Designing a minibinder against a Leuconostoc prebacteriocin

The starting design is a helical minibinder of 94 residues that lays its first helix across the target, a prebacteriocin from Leuconostoc.

Target sequence: MTSEQKVEQMLDDMSVAFSDSDIKASPELRDIIFNYAKELDSKRDYHLIASKLVKRFVMYYWETNKELPPAAIRLHNQVKPYATRYDGIAISTMLLPTWF

Starting design: SSEEEEEDREYQNALASIFIAFFEMMEGASPEVIKEKLTALARNQKDDLGLKPKVIRGALRQGMAEALAEGPPEERAFVRKNRKLLLETVEEQL

The two are predicted to dock like this:
């Protein structure tokens, strides 16, 4: 797949997740998906957005102490292959006030 | 069933990302702190969230493998140094 095809596929995957009833019922997950879809559509950097999504879903898990709904797990797994480990945003700095 | 196995693999794959975040947060921590925090994490997964032992075990192993293959040098060193502690601590809760 070309880079442009990957962006379009990821936008489609995010749209499917955004339409899910469990996601709609969760304002935080709904907002996460909407805001990153808007950023992906604008920036077209699918590696960056995938990395941010993975980290934000992990942060959601840690902050709420709740299972991710199936649609969020599916989206996480769809974007995880594109996520980078060197994007400059450490999950630990996002969680420190809550976790420690 | 084949459907249940696929759901377990999907859950395992997502949970591996949780363990990788744990490794990142525990970098530089003492074995005692690592054990304390990992015990709490695994107990929450099993008892509070009702996740299957095989999914938790698989997710830890997958997270460690991903860290070793694709993680930064510090994360790889953490996993190599603490491999036995990580595996034994989680297994004690299952």
């Amino acid at each position: 797949m070309t880079s442009e095809q990957k962006v379009e596929q990821m936008l489609d995957d995010m749209s499917v997740a955004f339409s899910d009833s469990d996601i709609k019922a969760s304002p935080e997950l709904r907002d996460i998906i909407f805001n990153y879809a808007k950023e992906l559509d604008s920036k077209r950097d699918y590696h960056l957005i995938a990395s941010k999504l993975v980290k934000r879903f992990v942060m959601y898990y840690w902050e709420t102490n709740k299972e991710l709904p199936p649609a969020a797990i599916r989206l996480h797994n769809q974007v995880k292959p594109y996520a980078t480990r060197y994007d400059g945003i450490a999950i630990s700095t996002m969680l420190l006030p809550t976790w420690f | 069933s084949s459907e249940e196995e696929e759901e377990d693999r999907e859950y395992q794959n997502a949970l591996a990302s949780i363990f990788i975040a744990f490794f990142e947060m525990m970098e530089g921590a003492s074995p005692e702190v690592i054990k304390e925090k990992l015990t709490a994490l695994a107990r929450n997964q099993k008892d509070d969230l009702g996740l299957k032992p095989k999914v938790i075990r698989g997710a830890l192993r997958q997270g460690m493998a991903e860290a070793l293959a694709e993680g930064p040098p510090e994360e790889r060193a953490f996993v190599r140094k603490n491999r036995k502690l990580l595996l034994e601590t989680v297994e004690e809760q299952l």

Along binder helix 1, E10, N13 and S17 hydrogen bond to a polar patch formed by target H76, N77 and K80. Binder I18 rests against target V58, Y61 and W62, while M25 reaches target W99 and F100. From helix 2, L41 also meets target W62, and from helix 3, E66 forms a salt bridge with target K80. All structures and outcomes here are computed predictions, plausible but untested by experiment.

The first trial makes the binder replacements L51Y and P72S, and it ranks far lower than the start. Both are loop residues, with L51 grazing target E67 and P72 grazing target R85 and Y86. The variant cannot be placed reliably on the target, and such light contacts do not explain why.

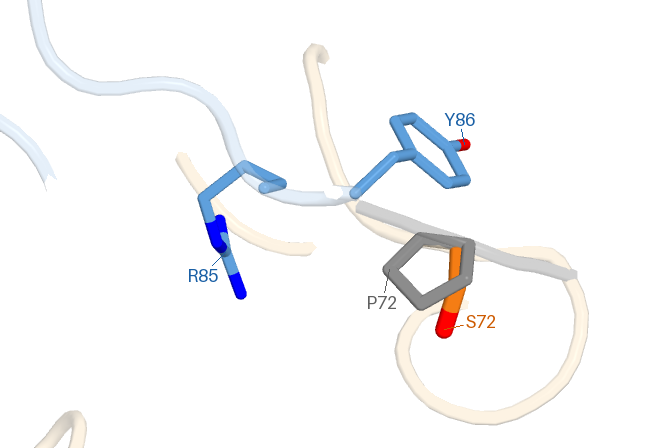
P72S overlaid on the earlier pose near target R85 and Y86, with the old side chain gray, the new one orange and target residues blue. Only one of the repeated predictions is pictured each time, with dashes for its possible hydrogen bonds; the text goes by what most predictions agree on, which may be fewer bonds.

A21S with E24Q, both in helix 1, ranks higher and becomes the best design so far. Serine keeps the contact with target I91 and adds a hydrogen bond to W62. Glutamine lies against I91, where glutamate bonded to its backbone. A small hydroxyl beside a tryptophan is an attractive explanation, but either replacement could be responsible.

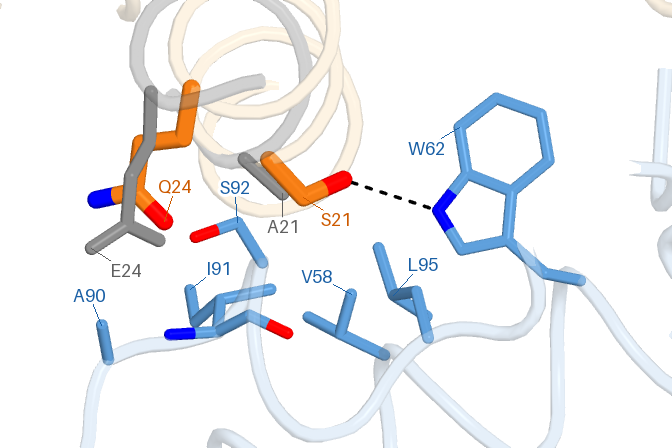
A21S and E24Q beside target W62, A90 and I91.

On that new background, Y11Q with M25N is predicted to impair binding. Y11 leans on target I73, whereas glutamine finds no lasting partner. M25 nestles among target W62, L95 and F100, whereas asparagine meets only L96. Both replacements give up nonpolar surface, which probably accounts for the drop.

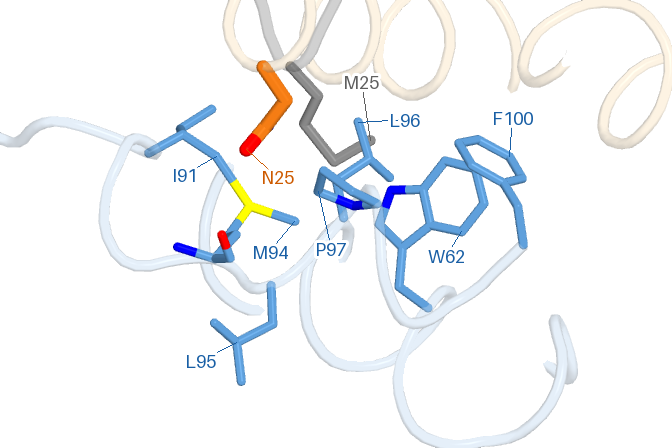
M25N among target W62, L95, L96 and F100.

Pairing M25N with L49F ranks far lower, and no dependable binding arrangement emerges. Besides removing the methionine from its hydrophobic neighbors, this puts a rigid ring where L49 rests on target K66. The ring may add to the damage, although it is not tested alone.

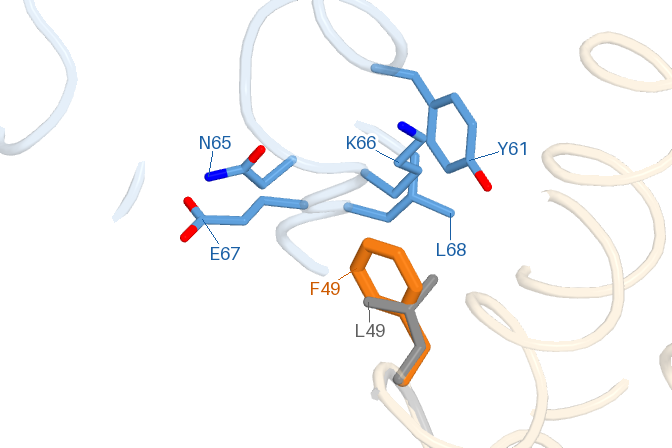
L49F overlaid on the earlier pose near target Y61, K66 and E67.

Q24R with Q62A also ranks far lower. Q24 lies against target I91, and Q62, in helix 3, only brushes target K80. Arginine might be unwelcome near a surface that already carries positive charge, but the modelled complex is too uncertain to show a cause.

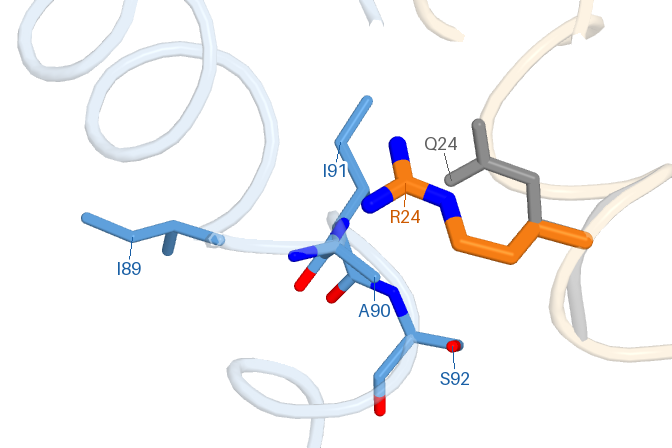
Q24R overlaid on the earlier pose near target A90, I91 and S92.

The next trial, S21W with K37M, is predicted to impair binding severely, leaving no trustworthy pose. K37 has only a glancing contact with target F100, but S21 sits between target W62 and I91. Tryptophan removes the hydroxyl that bonds to W62 and is probably too large for the space.

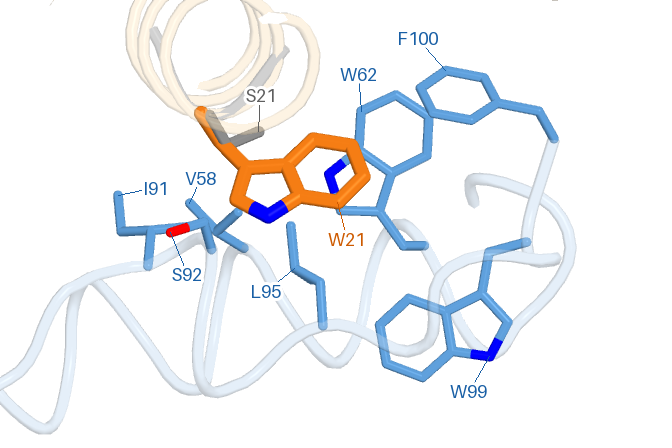
S21W overlaid on the earlier pose among target W62, I91 and L95.

A14W with S17D ranks higher, and both are carried forward with S21 and Q24 as the best design so far. Where alanine touched target F57 and I73, tryptophan spreads across Y61, E67, L68, I73 and H76. Aspartate keeps a hydrogen bond to target H76 and forms salt bridges with K80 and R85. Elsewhere, binder E10 gains a salt bridge with target R74, while Q24 eases away from I91. Fuller packing and complementary charge could both contribute.

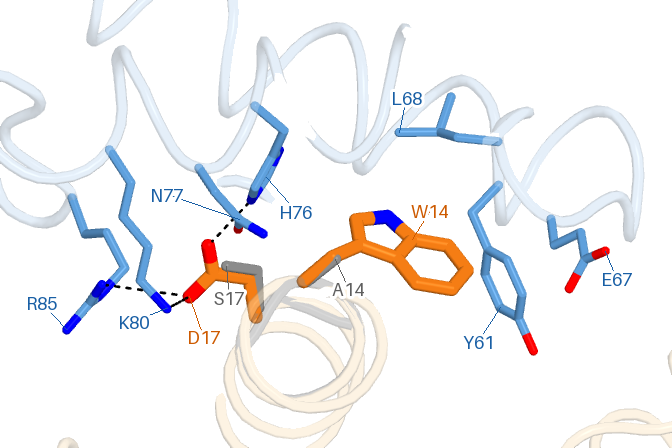
A14W and S17D against target Y61, L68, H76, K80 and R85.

Q24Y with L51F ranks about the same and is not kept. Tyrosine reaches target G88, I89 and S92, while phenylalanine makes no persistent contact. Binder I20 and S21 lose their packing against target R85 and I91, respectively, so the gains and losses may cancel.

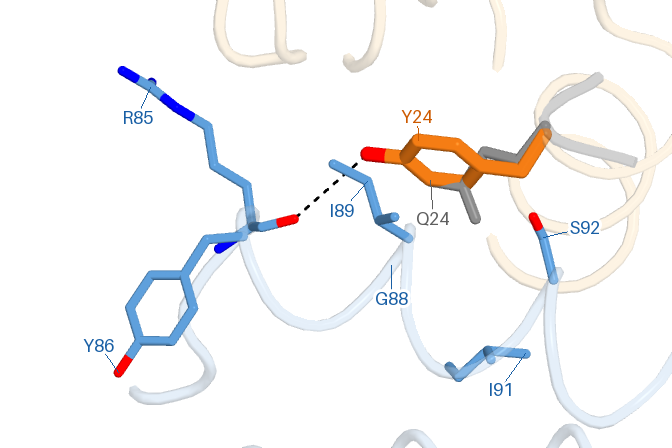
Q24Y near target G88, I89 and S92.

With M25R and E66L, the design ranks far lower. Arginine still lies along target W62 and F100, but it brings a charge into the largely nonpolar surroundings of the methionine. Leucine loses the salt bridges that E66 makes to target K80 and R85. Either change could be costly.

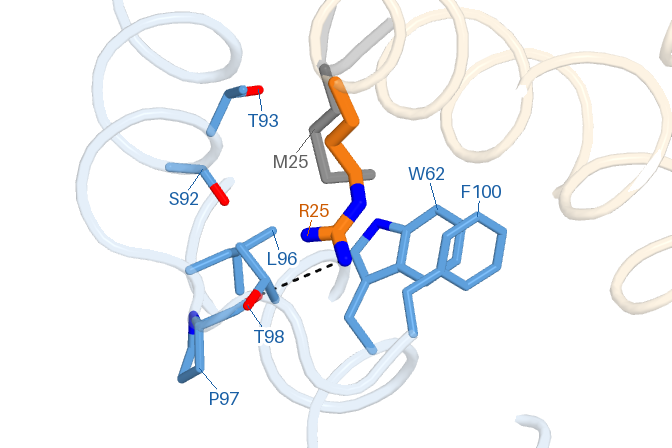
M25R among target W62, T93, L96 and F100.

I18F with L51V is predicted to impair binding greatly, and the binder's placement becomes uncertain. I18 fits against target V58, Y61 and W62, whereas L51 merely skims E67. A phenyl ring may be the wrong shape for that central site, though the loop replacement cannot be excluded.

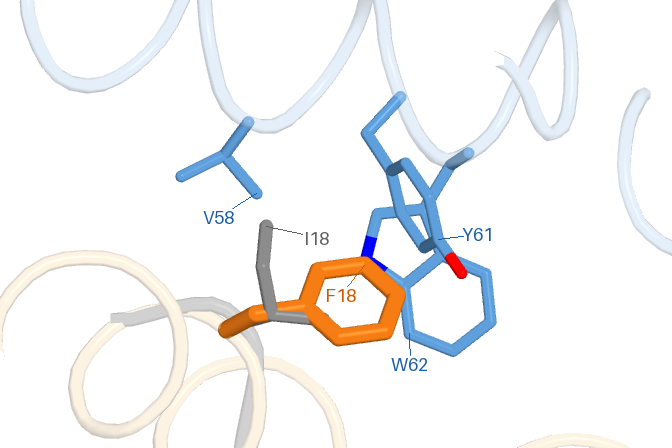
I18F beside target V58, Y61 and W62.

W14A with S21A, which restores both starting alanines, ranks far lower. Position 14 keeps target I73 and H76 but loses Y61, E67 and L68, and position 21 loses its hydrogen bond to W62. Binder D17 is still present, so the trial supports the value of W14 and S21 as a pair without dividing the credit.

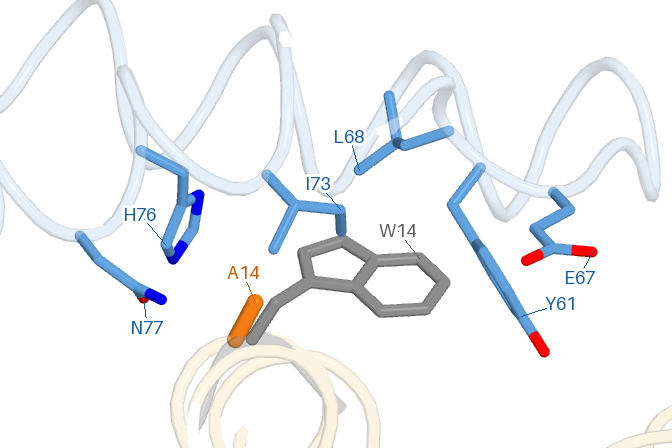
W14A near target Y61, L68, I73 and H76.

Replacing acids with amides, E10N and E66Q, ranks far lower as well. N10 hydrogen bonds to target N77 but loses the salt bridge to R74, and Q66 scarcely reaches target K80 and R85. Amides can hydrogen bond but cannot balance a positive charge, so lost attraction at one or both sites is the likely cause.

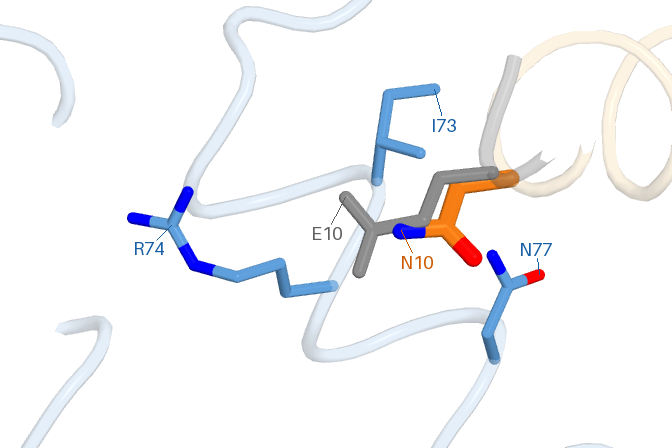
E10N near target I73, R74 and N77.

Q24M with E75N leaves the ranking essentially unchanged, and neither is retained. Position 24 trades a faint contact with target I91 for one with S92, and position 75, in helix 4, has no regular partner before or after. Both appear peripheral.

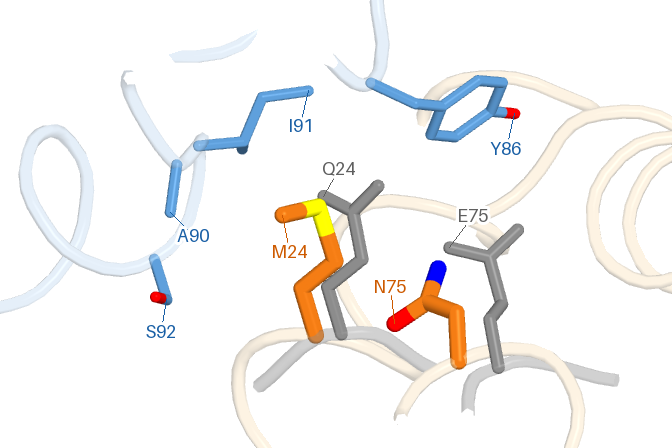
Q24M and E75N with target Y86, I91 and S92.

E10N, now paired with A40Q, ranks about level with the best design so far, which stays in place. The salt bridge to target R74 disappears again, the backbone hydrogen bond to N77 survives, and position 40 stays clear of the target. That salt bridge therefore looks dispensable, which points to E66Q as the main liability in the earlier pair.

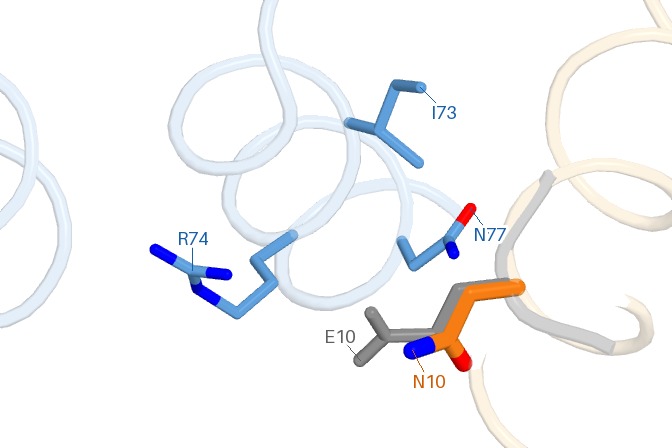
E10N beside target R74 and N77.

I18Y with G71E ranks far lower. Tyrosine keeps target V58 and Y61 but loses W62, while the new loop glutamate only grazes target R85 and Y86. Both aromatic replacements at position 18 have now accompanied large drops, suggesting that the site prefers a compact aliphatic side chain. Losing glycine's flexibility could also matter.

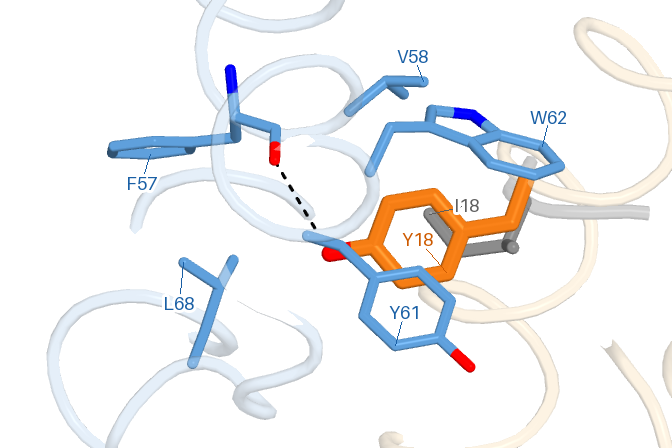
I18Y among target V58, Y61 and W62.

N13K with E66K is predicted to impair binding. N13 hydrogen bonds to target N77 and K80, whereas lysine simply rests against N77. At position 66, the salt bridges give way to a positive charge close to target K80. This fits a basic patch that favors acids and hydrogen bond acceptors, although the contacts do not explain why the drop is milder than in the trials with neutral residues at 66.

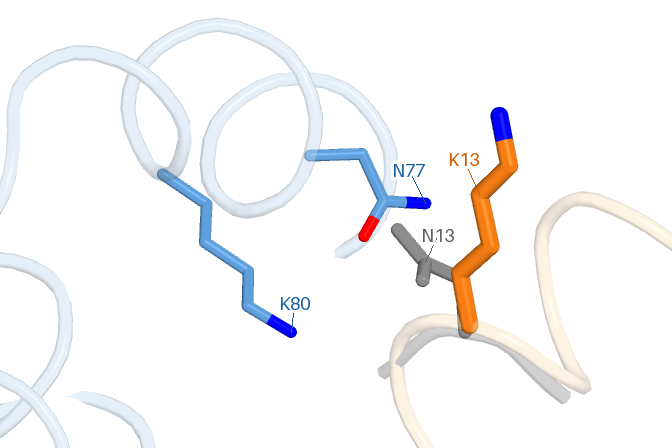
N13K next to target N77 and K80.

Q24I with L41I makes little difference to the ranking and is set aside. I24 picks up target Y86, while I41 keeps target W62 and W99 but loses Y61. This aromatic surface seems to tolerate a similar hydrophobic side chain from helix 2.

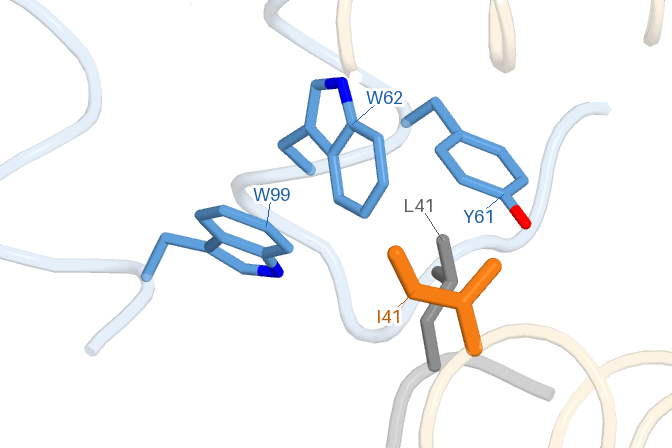
L41I against target Y61, W62 and W99.

E10L with E75D likewise ranks about the same and is not adopted. Leucine gives up the salt bridge to target R74 but lies against N77 and preserves the backbone hydrogen bond, which needs no particular side chain. D75 just brushes target Y86. Again, the charge at position 10 seems optional.

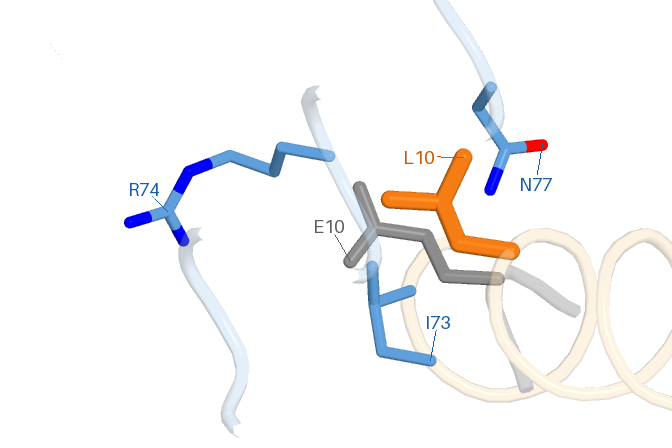
E10L near target I73, R74 and N77.

Y11F with P72A ranks lower. Phenylalanine keeps target I73 and adds E67, whereas alanine loses the contact that proline now makes with target Y86. Proline both packs well against aromatic rings and stiffens a loop, so its removal is a plausible cause, though the effect of the missing tyrosine hydroxyl is not isolated.

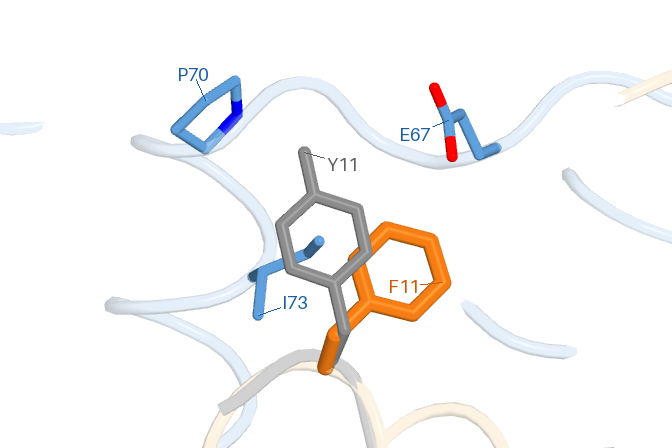
Y11F near target E67, P70 and I73.

The best design overall carries A14W, S17D, A21S and E24Q. It ranks far higher than the start, and its interface is predicted with confidence.

Final design: SSEEEEEDREYQNWLADIFISFFQMMEGASPEVIKEKLTALARNQKDDLGLKPKVIRGALRQGMAEALAEGPPEERAFVRKNRKLLLETVEEQL

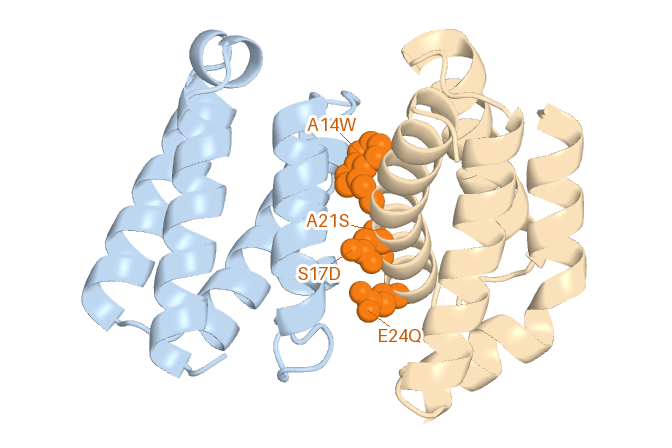
The final complex, with the target pale blue, the binder pale orange and side chains that differ from the start as orange spheres.

The predictions favor a binder whose first helix spans both a hydrophobic surface and a basic patch on this target. On the hydrophobic side, they favor a large aromatic at binder position 14 against target Y61, L68 and I73, isoleucine at 18 against V58, Y61 and W62, and a small hydrogen bonding residue at 21 beside W62. Methionine at 25 and an aliphatic residue at 41 extend the coverage toward target F100 and W99. On the basic side, they favor acids at binder positions 17 and 66 facing target K80 and R85, with asparagine at 13 bonding to N77 and K80.

Binder positions 10, 40 and 75 appear tolerant, as does 24 among the uncharged residues tried. Since the replacements come in pairs, the cautions are inferences: the predictions argue against aromatic rings at 18, bulk at 21, polar or charged residues at 25, loss of the proline at 72, and removal or reversal of the negative charge at 66.